The target surface that this binder covered was mostly helical. A loop carrying an asparagine led into a helix with a tryptophan and acidic side chains, while the C-terminal helix offered another tryptophan, an arginine and a hydrophobic stretch. The target was the flagellar protein FliT from Dechloromonas, and the binder was a 90-residue, four-helix miniprotein.

Target sequence: MAEKSLLAFFEKLQEISQTMLATREDGNWDQLELLIAARSEMIRNHQDGNYPAPSPVDRQKIRVICENIQRSDKGILEDATEWRDQIRQFILK

Starting binder: SANLEELKKITREVLDELAEILKNAIVKSLAIHDLAEIQKILKKYFKNYTEEEIKEAFREVFKEMGKDLESPETKRVLEILIKMTMSKNN

In silico complex, binder last:
């Protein structure tokens, strides 16, 4: 399936990010690590794509998607840091 | 042309957004990597035991380590380790 709009590409990024959030809620960190890598690879594979200029409405939707991704990534990292620190401090006495 | 200048502006904004995602600390997080490795170890060693057997084993070992099984810290770590052990891959 070929992606033909810039908005559709960012909607796929949002879908992966939403799956990352669900995966974090399940405590499945090894799957989460794979999802993060898959998202990064998807971005690298599309960096040189030729997209038509997005409409003003599409540009605003893309902005919102990016803001949501940044917020969710920060929250996931904060949770991971807390979990690891709790385990480490407990085990190392 | 005005259309080219608008496209260049949009292009720059998009590339900056993608770059920020690739640079997010989550991409190379040692905390996520460490948790993923801990989870692999837990699943490898506990794959043939029930959740209740695993909980009891952790409780017994924590007690031998001198931990207070009733403390919120101990309960939280037990909760975390069990959740990581029992999580399902899809």

All structures here were computed, and every verdict on binding is a prediction drawn from a modeled interface, with nothing measured.

At the start, the binder's helix 2 lay against target Trp29, Glu33 and Arg84, and its helix 4 ran along target Trp83, Ile87 and Phe90. Helix 1 reached a separate patch around target Phe10 and Ile43. Each step mutated the incumbent, the best design so far, and was compared with it.

## Step 1: A36S

A36S left predicted affinity essentially unchanged. In helix 2, the binder's Ala36 had touched target Trp29, Asp30 and Glu33. Serine stayed against both acidic residues and hydrogen-bonded to Glu33, but lost the tryptophan. The gain and loss may have canceled, and the starting design remained the incumbent.

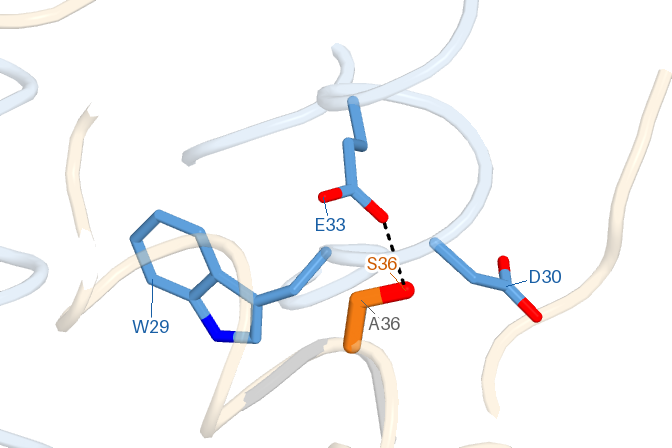
A36S beside target Trp29, Asp30 and Glu33, with the old side chain gray, the new one orange and target residues blue. Throughout, dashed lines are the polar contacts of just the one model drawn; the text goes by what most predictions agree on, which may be fewer bonds.

## Step 2: Q39L/F62A

Q39L/F62A was predicted to weaken binding severely. The binder's Gln39, in helix 2, had hydrogen-bonded to the backbone of target Gly27, Trp29 and Asp30. Leucine, whose side chain cannot make such bonds, merely leaned on target Trp29 and Glu33. In helix 3, the much smaller Ala62 still reached target Phe90. The binder shifted, and its Ala31 lost target Ala80 and Arg84. Removing the glutamine's anchor is a plausible cause, although the missing phenylalanine ring may have mattered too. The pair was dropped.

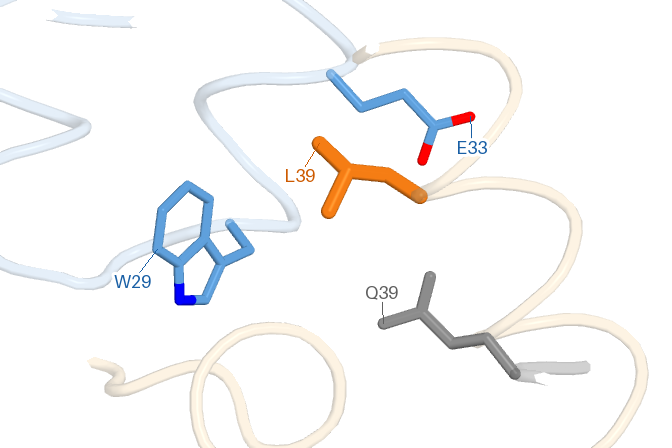
Q39L near target Trp29 and Glu33, with the old binder laid onto the new pose.

## Step 3: L81V/N90R

For L81V/N90R, the predicted effect was neutral. Shortening the binder's Leu81 in helix 4 cost its contact with target Ile87. At the binder's tail, Asn90 had only grazed target Gln31, whereas arginine formed a salt bridge with target Asp26 and a hydrogen bond to the backbone of target Ala22. Bonds from a flexible terminus may be worth little, or may have offset the lost packing. Neither mutation was kept.

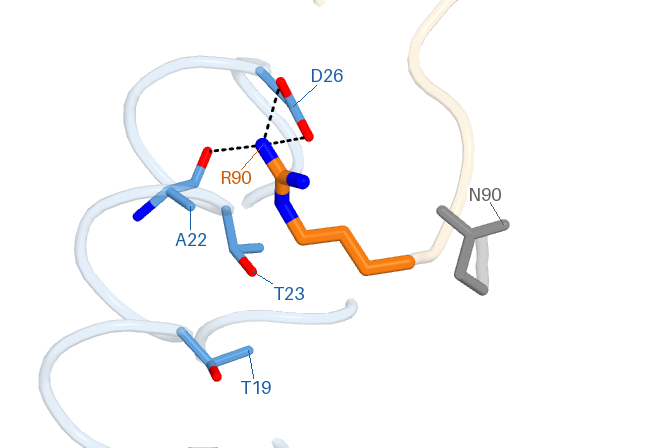
N90R near target Ala22 and Asp26.

## Step 4: M84I

M84I was predicted to be tolerated, without a gain. In helix 4, the binder's Met84 had nestled against target Trp29 and Trp83, and isoleucine did the same. These rings apparently accepted either hydrophobic shape. Methionine stayed.

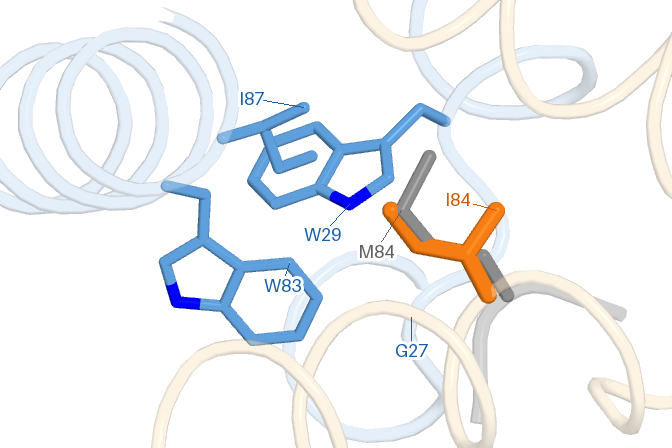
M84I with target Trp29, Trp83 and Ile87.

## Step 5: E6A/L7I

With E6A/L7I, predicted affinity held steady. The binder's Glu6, early in helix 1, gave up a salt bridge to target Arg59, and neither leucine nor isoleucine at position 7 made lasting contact. That ion pair seems to have been dispensable, as exposed ones often are. The incumbent stood.

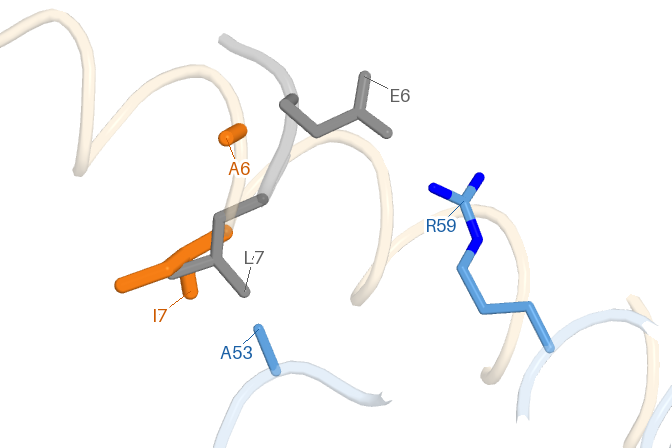
E6A/L7I near target Ala53 and Arg59.

## Step 6: V14M/L81W

V14M/L81W was predicted to destabilize the complex. In the binder's helix 1, Met14 kept valine's contacts with target Leu6 and Phe10 and added Ile62. In helix 4, Trp81 kept target Ile87 and added Ile91, while the binder's Arg76 lost its hydrogen bond to target Gln86. The extra bulk may have disturbed the fit, but neither mutation could be blamed alone. Despite touching more of the target, the pair was discarded.

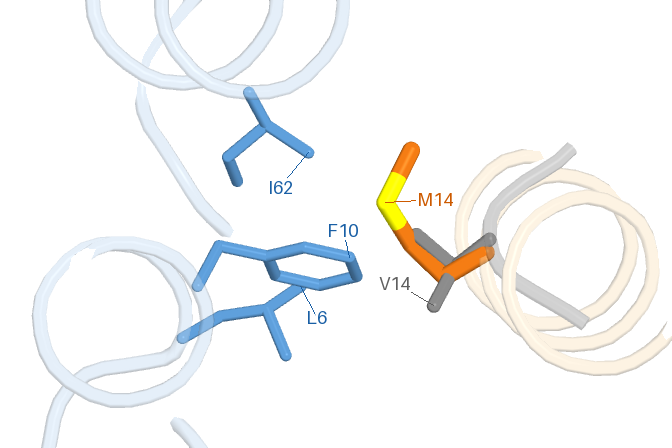
V14M with target Leu6, Phe10 and Ile62.

## Step 7: L30F

L30F made no appreciable difference to predicted binding. The binder's Leu30, in the loop before helix 2, only brushed target Arg84, and so did phenylalanine. The ring evidently found nothing more to cover, and leucine was retained.

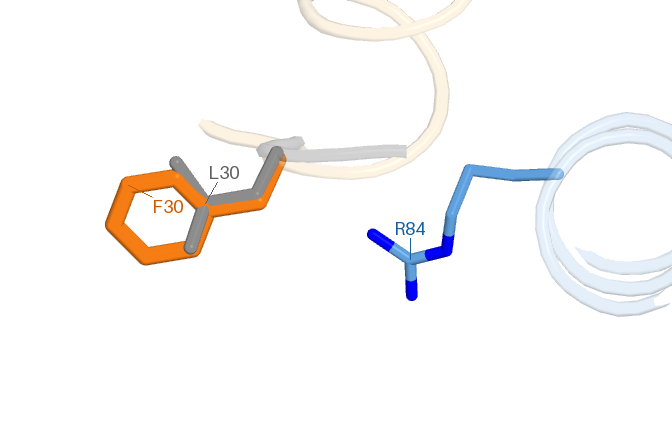
L30F beside target Arg84.

## Step 8: L18M/V77M

L18M/V77M was predicted neither to strengthen nor to weaken binding. In helix 1, the binder's Met18 kept target Ile43 but exchanged Phe10 for His46. In helix 4, Val77 had touched target Phe90, and the longer methionine also reached Gln86 and Ile87, while the binder's Leu81 lost Ile87. The packing appeared mostly redistributed, and the pair was set aside.

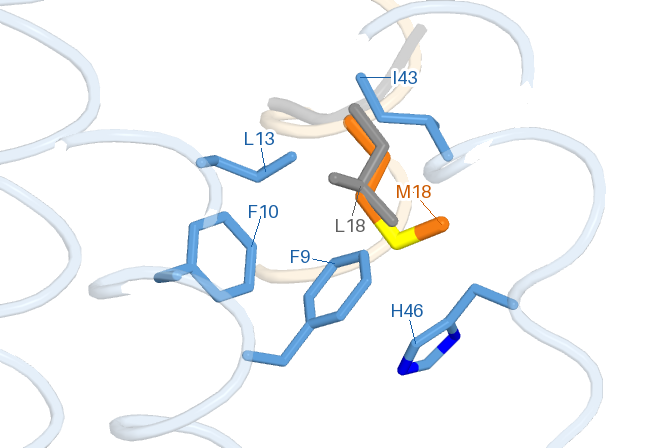
L18M among target Phe10, Ile43 and His46.

## Step 9: N24E

After N24E, predicted affinity stayed level. The binder's Asn24, in the loop following helix 1, had hydrogen-bonded to target Gln70 and Asp73. Glutamate, an unlikely partner for an aspartate, found no stable contact. As in step 5, polar bonds from this part of the binder seemed expendable. Asparagine remained.

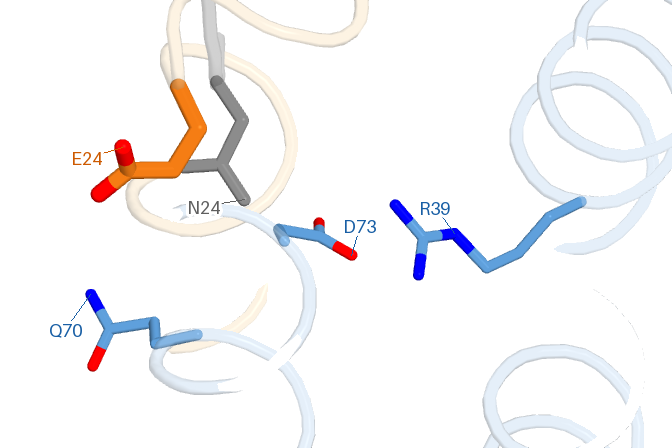
N24E near target Arg39, Gln70 and Asp73.

## Step 10: M65E/K88S

M65E/K88S had a negligible predicted effect. In helix 3, the binder's Met65 had scarcely reached target Ile91, and glutamate made no lasting contact. In the tail, Ser88 preserved lysine's backbone hydrogen bond to target Asn28 and added bonds to target Asp26. Other contacts came and went, including a lost bond between binder Arg76 and target Gln86. As in step 3, a design with extra bonds from the tail failed to displace the incumbent.

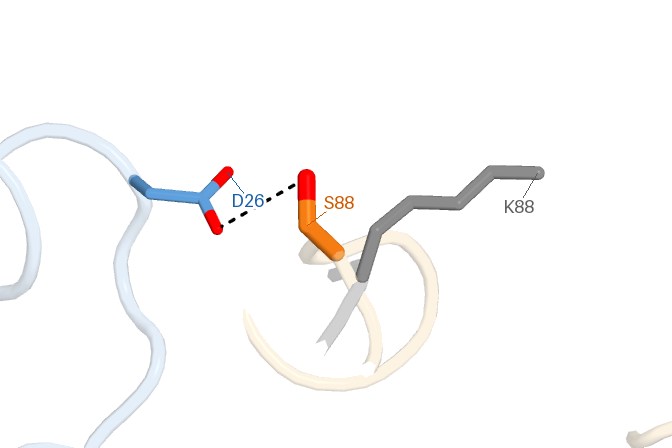
K88S beside target Asp26.

## Step 11: A31P

A31P was predicted to strengthen binding. At the start of helix 2, the binder's Ala31 had rested on target Ala80 and Arg84. Proline kept both and extended to target Leu77 and Thr81, and the binder's Leu15 gained target Ile91. Proline suits the first turn of a helix, where its missing amide hydrogen costs little, so it probably stiffened the backbone while its ring covered more of the target's C-terminal helix. This design became the incumbent.

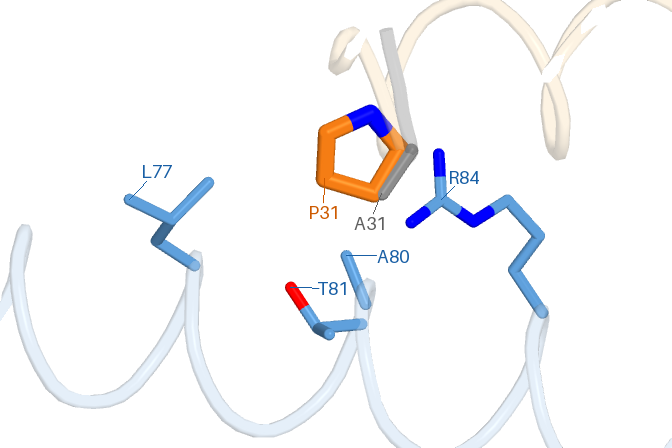
A31P against target Leu77, Ala80, Thr81 and Arg84.

## Step 12: L30K/E73Y

L30K/E73Y left the complex about as stable as before in the prediction. The binder's Lys30, like leucine, only skimmed target Arg84. In helix 4, Glu73 had touched target Phe90 and formed a salt bridge with Lys93. Tyrosine gave up that bridge but lay against target Gln86 and Phe90 and hydrogen-bonded to their backbone. The exchange looked even, and neither mutation was adopted.

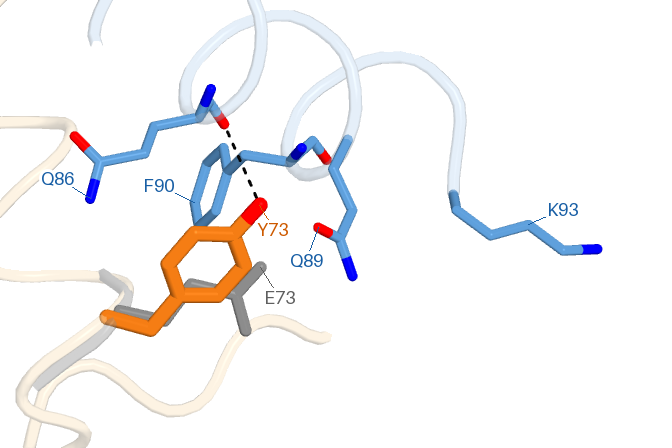
E73Y with target Gln86, Phe90 and Lys93.

## Step 13: A36I/F62N

With A36I/F62N, predicted affinity fell. The binder's Ile36 added target Trp29 to alanine's contacts with Asp30 and Glu33, but nearby His33 of the binder lost its hydrogen bond to target Glu33, and binder Ile32 lost target Ile36. Asn62 still touched target Phe90, though with a polar amide in place of a ring. Isoleucine may have crowded an acidic site. Yet step 2 had also removed Phe62 and weakened predicted binding, so that loss was equally suspect. The pair was rejected.

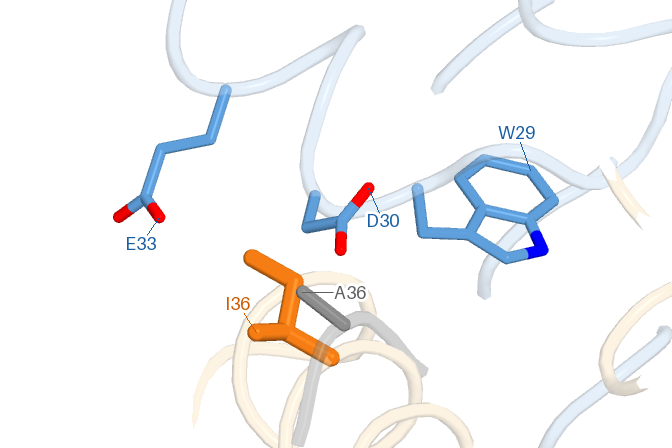
A36I with target Trp29, Asp30 and Glu33.

## Step 14: T11V

Under T11V, predicted binding did not move appreciably. Neither threonine nor the similarly shaped valine engaged the target from this position in the binder's helix 1, which probably explains the indifference. Threonine stayed.

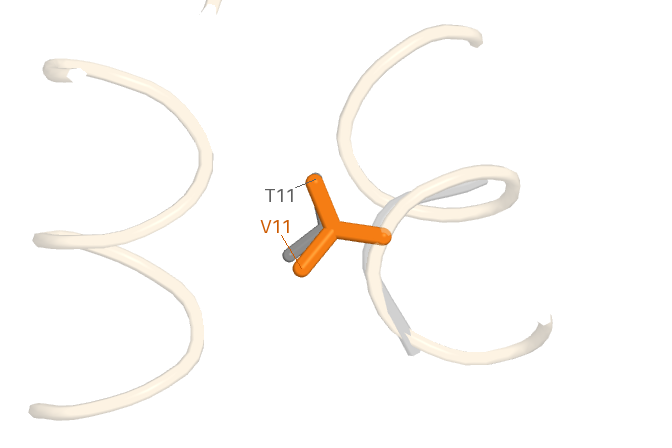
T11V, with no target residue close enough to be drawn.

## Step 15: R76P

R76P was predicted to be tolerated, but no more. In helix 4, the binder's Arg76 had hydrogen-bonded to target Gln86, which proline hardly reached. Binder Glu73 and Leu81 lost contacts, while binder Leu22 gained target Ile91 and Leu92. Proline usually strains the interior of a helix, and the contacts did not clearly explain why it cost so little here. It was not carried forward.

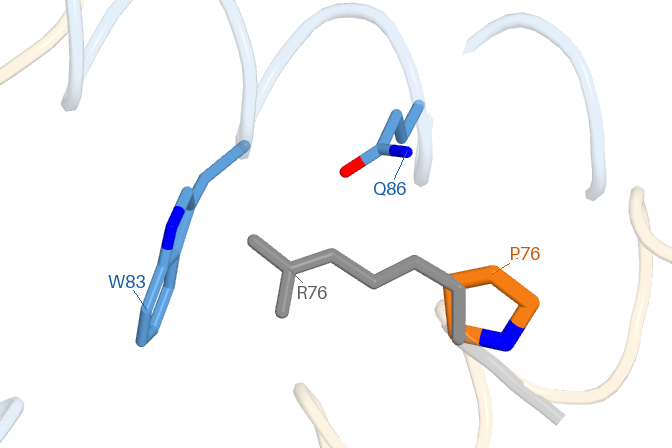
R76P near target Trp83 and Gln86.

## Step 16: A25P/A36S

For A25P/A36S, the predicted effect was positive. In the loop after helix 1, the binder's Ala25 had grazed target Arg84, and proline made no persistent contact, so any benefit from it presumably came through a stiffer loop. Ser36 turned alanine's contacts with target Asp30 and Glu33 into hydrogen bonds, and binder Ile32 gained target Glu33. A small hydroxyl suits these carboxylates, but A36S alone had been neutral in step 1, before Pro31 was present. The gain could therefore belong to either mutation or to the combination. Both entered the incumbent.

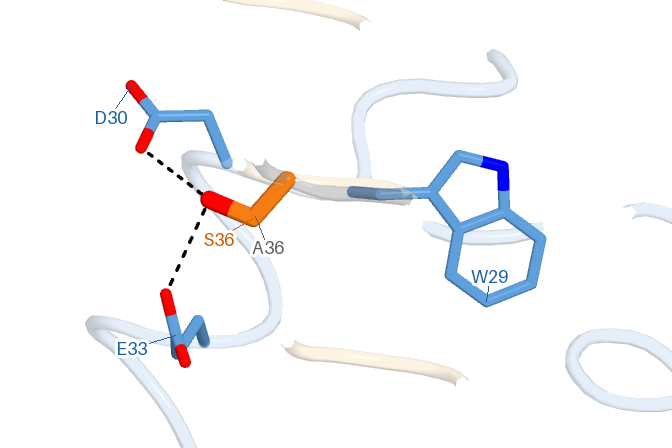
A36S with target Trp29, Asp30 and Glu33.

## Step 17: I26V

I26V brought no real change in predicted affinity. In the starting design, the binder's loop residue Ile26 had touched target Ile36, Asp73 and Ile76, but in this incumbent it no longer engaged the target. Neither did valine, so trimming a carbon probably had little to affect. Isoleucine was kept.

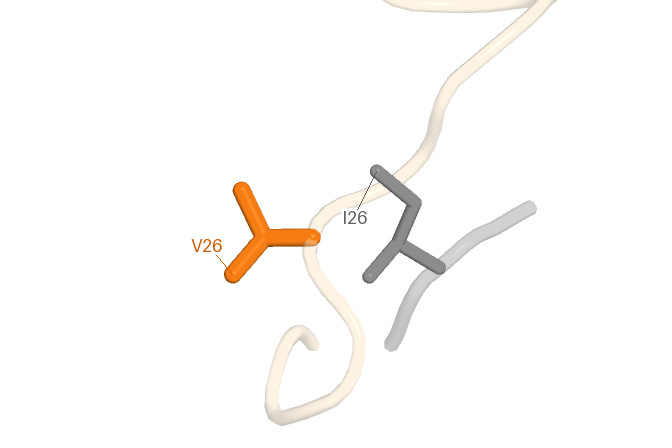
I26V, with the old binder laid onto the new pose and no target residue close enough to be drawn.

## Step 18: L18I

The predicted effect of L18I was neutral. The binder's Leu18 now lay against target Ile91, having left Phe10 and Ile43, and isoleucine preserved that contact. Either branched hydrophobic side chain seemed adequate, and the incumbent stood.

## What the predictions favor

The best design came from step 16 and carried A25P/A31P/A36S. Its predicted binding was far stronger than the starting design's, and its interface was modeled with confidence.

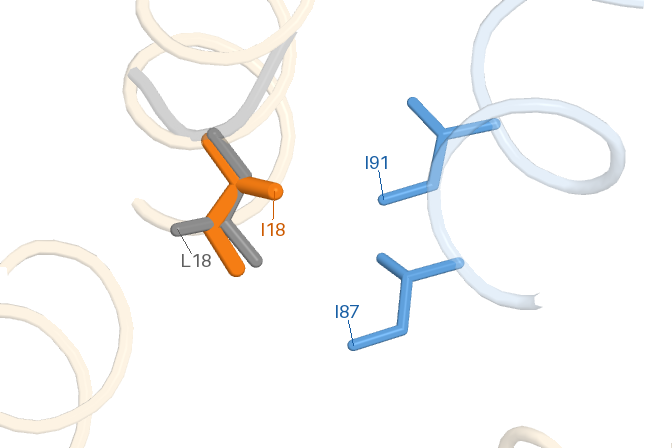
L18I near target Ile87 and Ile91.

Final binder: SANLEELKKITREVLDELAEILKNPIVKSLPIHDLSEIQKILKKYFKNYTEEEIKEAFREVFKEMGKDLESPETKRVLEILIKMTMSKNN

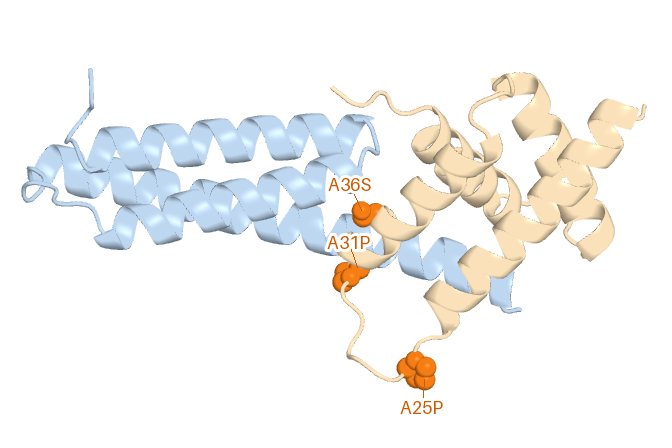
The whole final complex, with the target pale blue, the binder pale orange and the side chains that differ from the start as orange spheres.

The predictions favor a binder that grips the target's Gly27 to Ile36 segment together with its C-terminal helix. Proline at binder position 31, against target Leu77, Ala80, Thr81 and Arg84, was the only mutation predicted to be advantageous on its own. Around it, the favored design had hydrophobic Ile32, Leu35, Ile80 and Met84 covering the region of target Trp29 and Trp83, with isoleucine also acceptable at 84. Binder Phe62 and Val77 met target Phe90. Helix 1 ended up beside target Ile87 and Ile91, and its original patch appeared dispensable.

On the polar side, the predictions favor keeping binder Gln39 to bond with the target's backbone, Asp34 to pair with target Arg84, and a small residue at 36 facing target Asp30 and Glu33, preferably serine accompanied by Pro25 and Pro31. Changes at binder position 30 and designs with extra bonds from the tail offered no predicted gain. The combinations to avoid replaced Phe62 along with either Gln39 or the small residue at 36, or enlarged positions 14 and 81 together.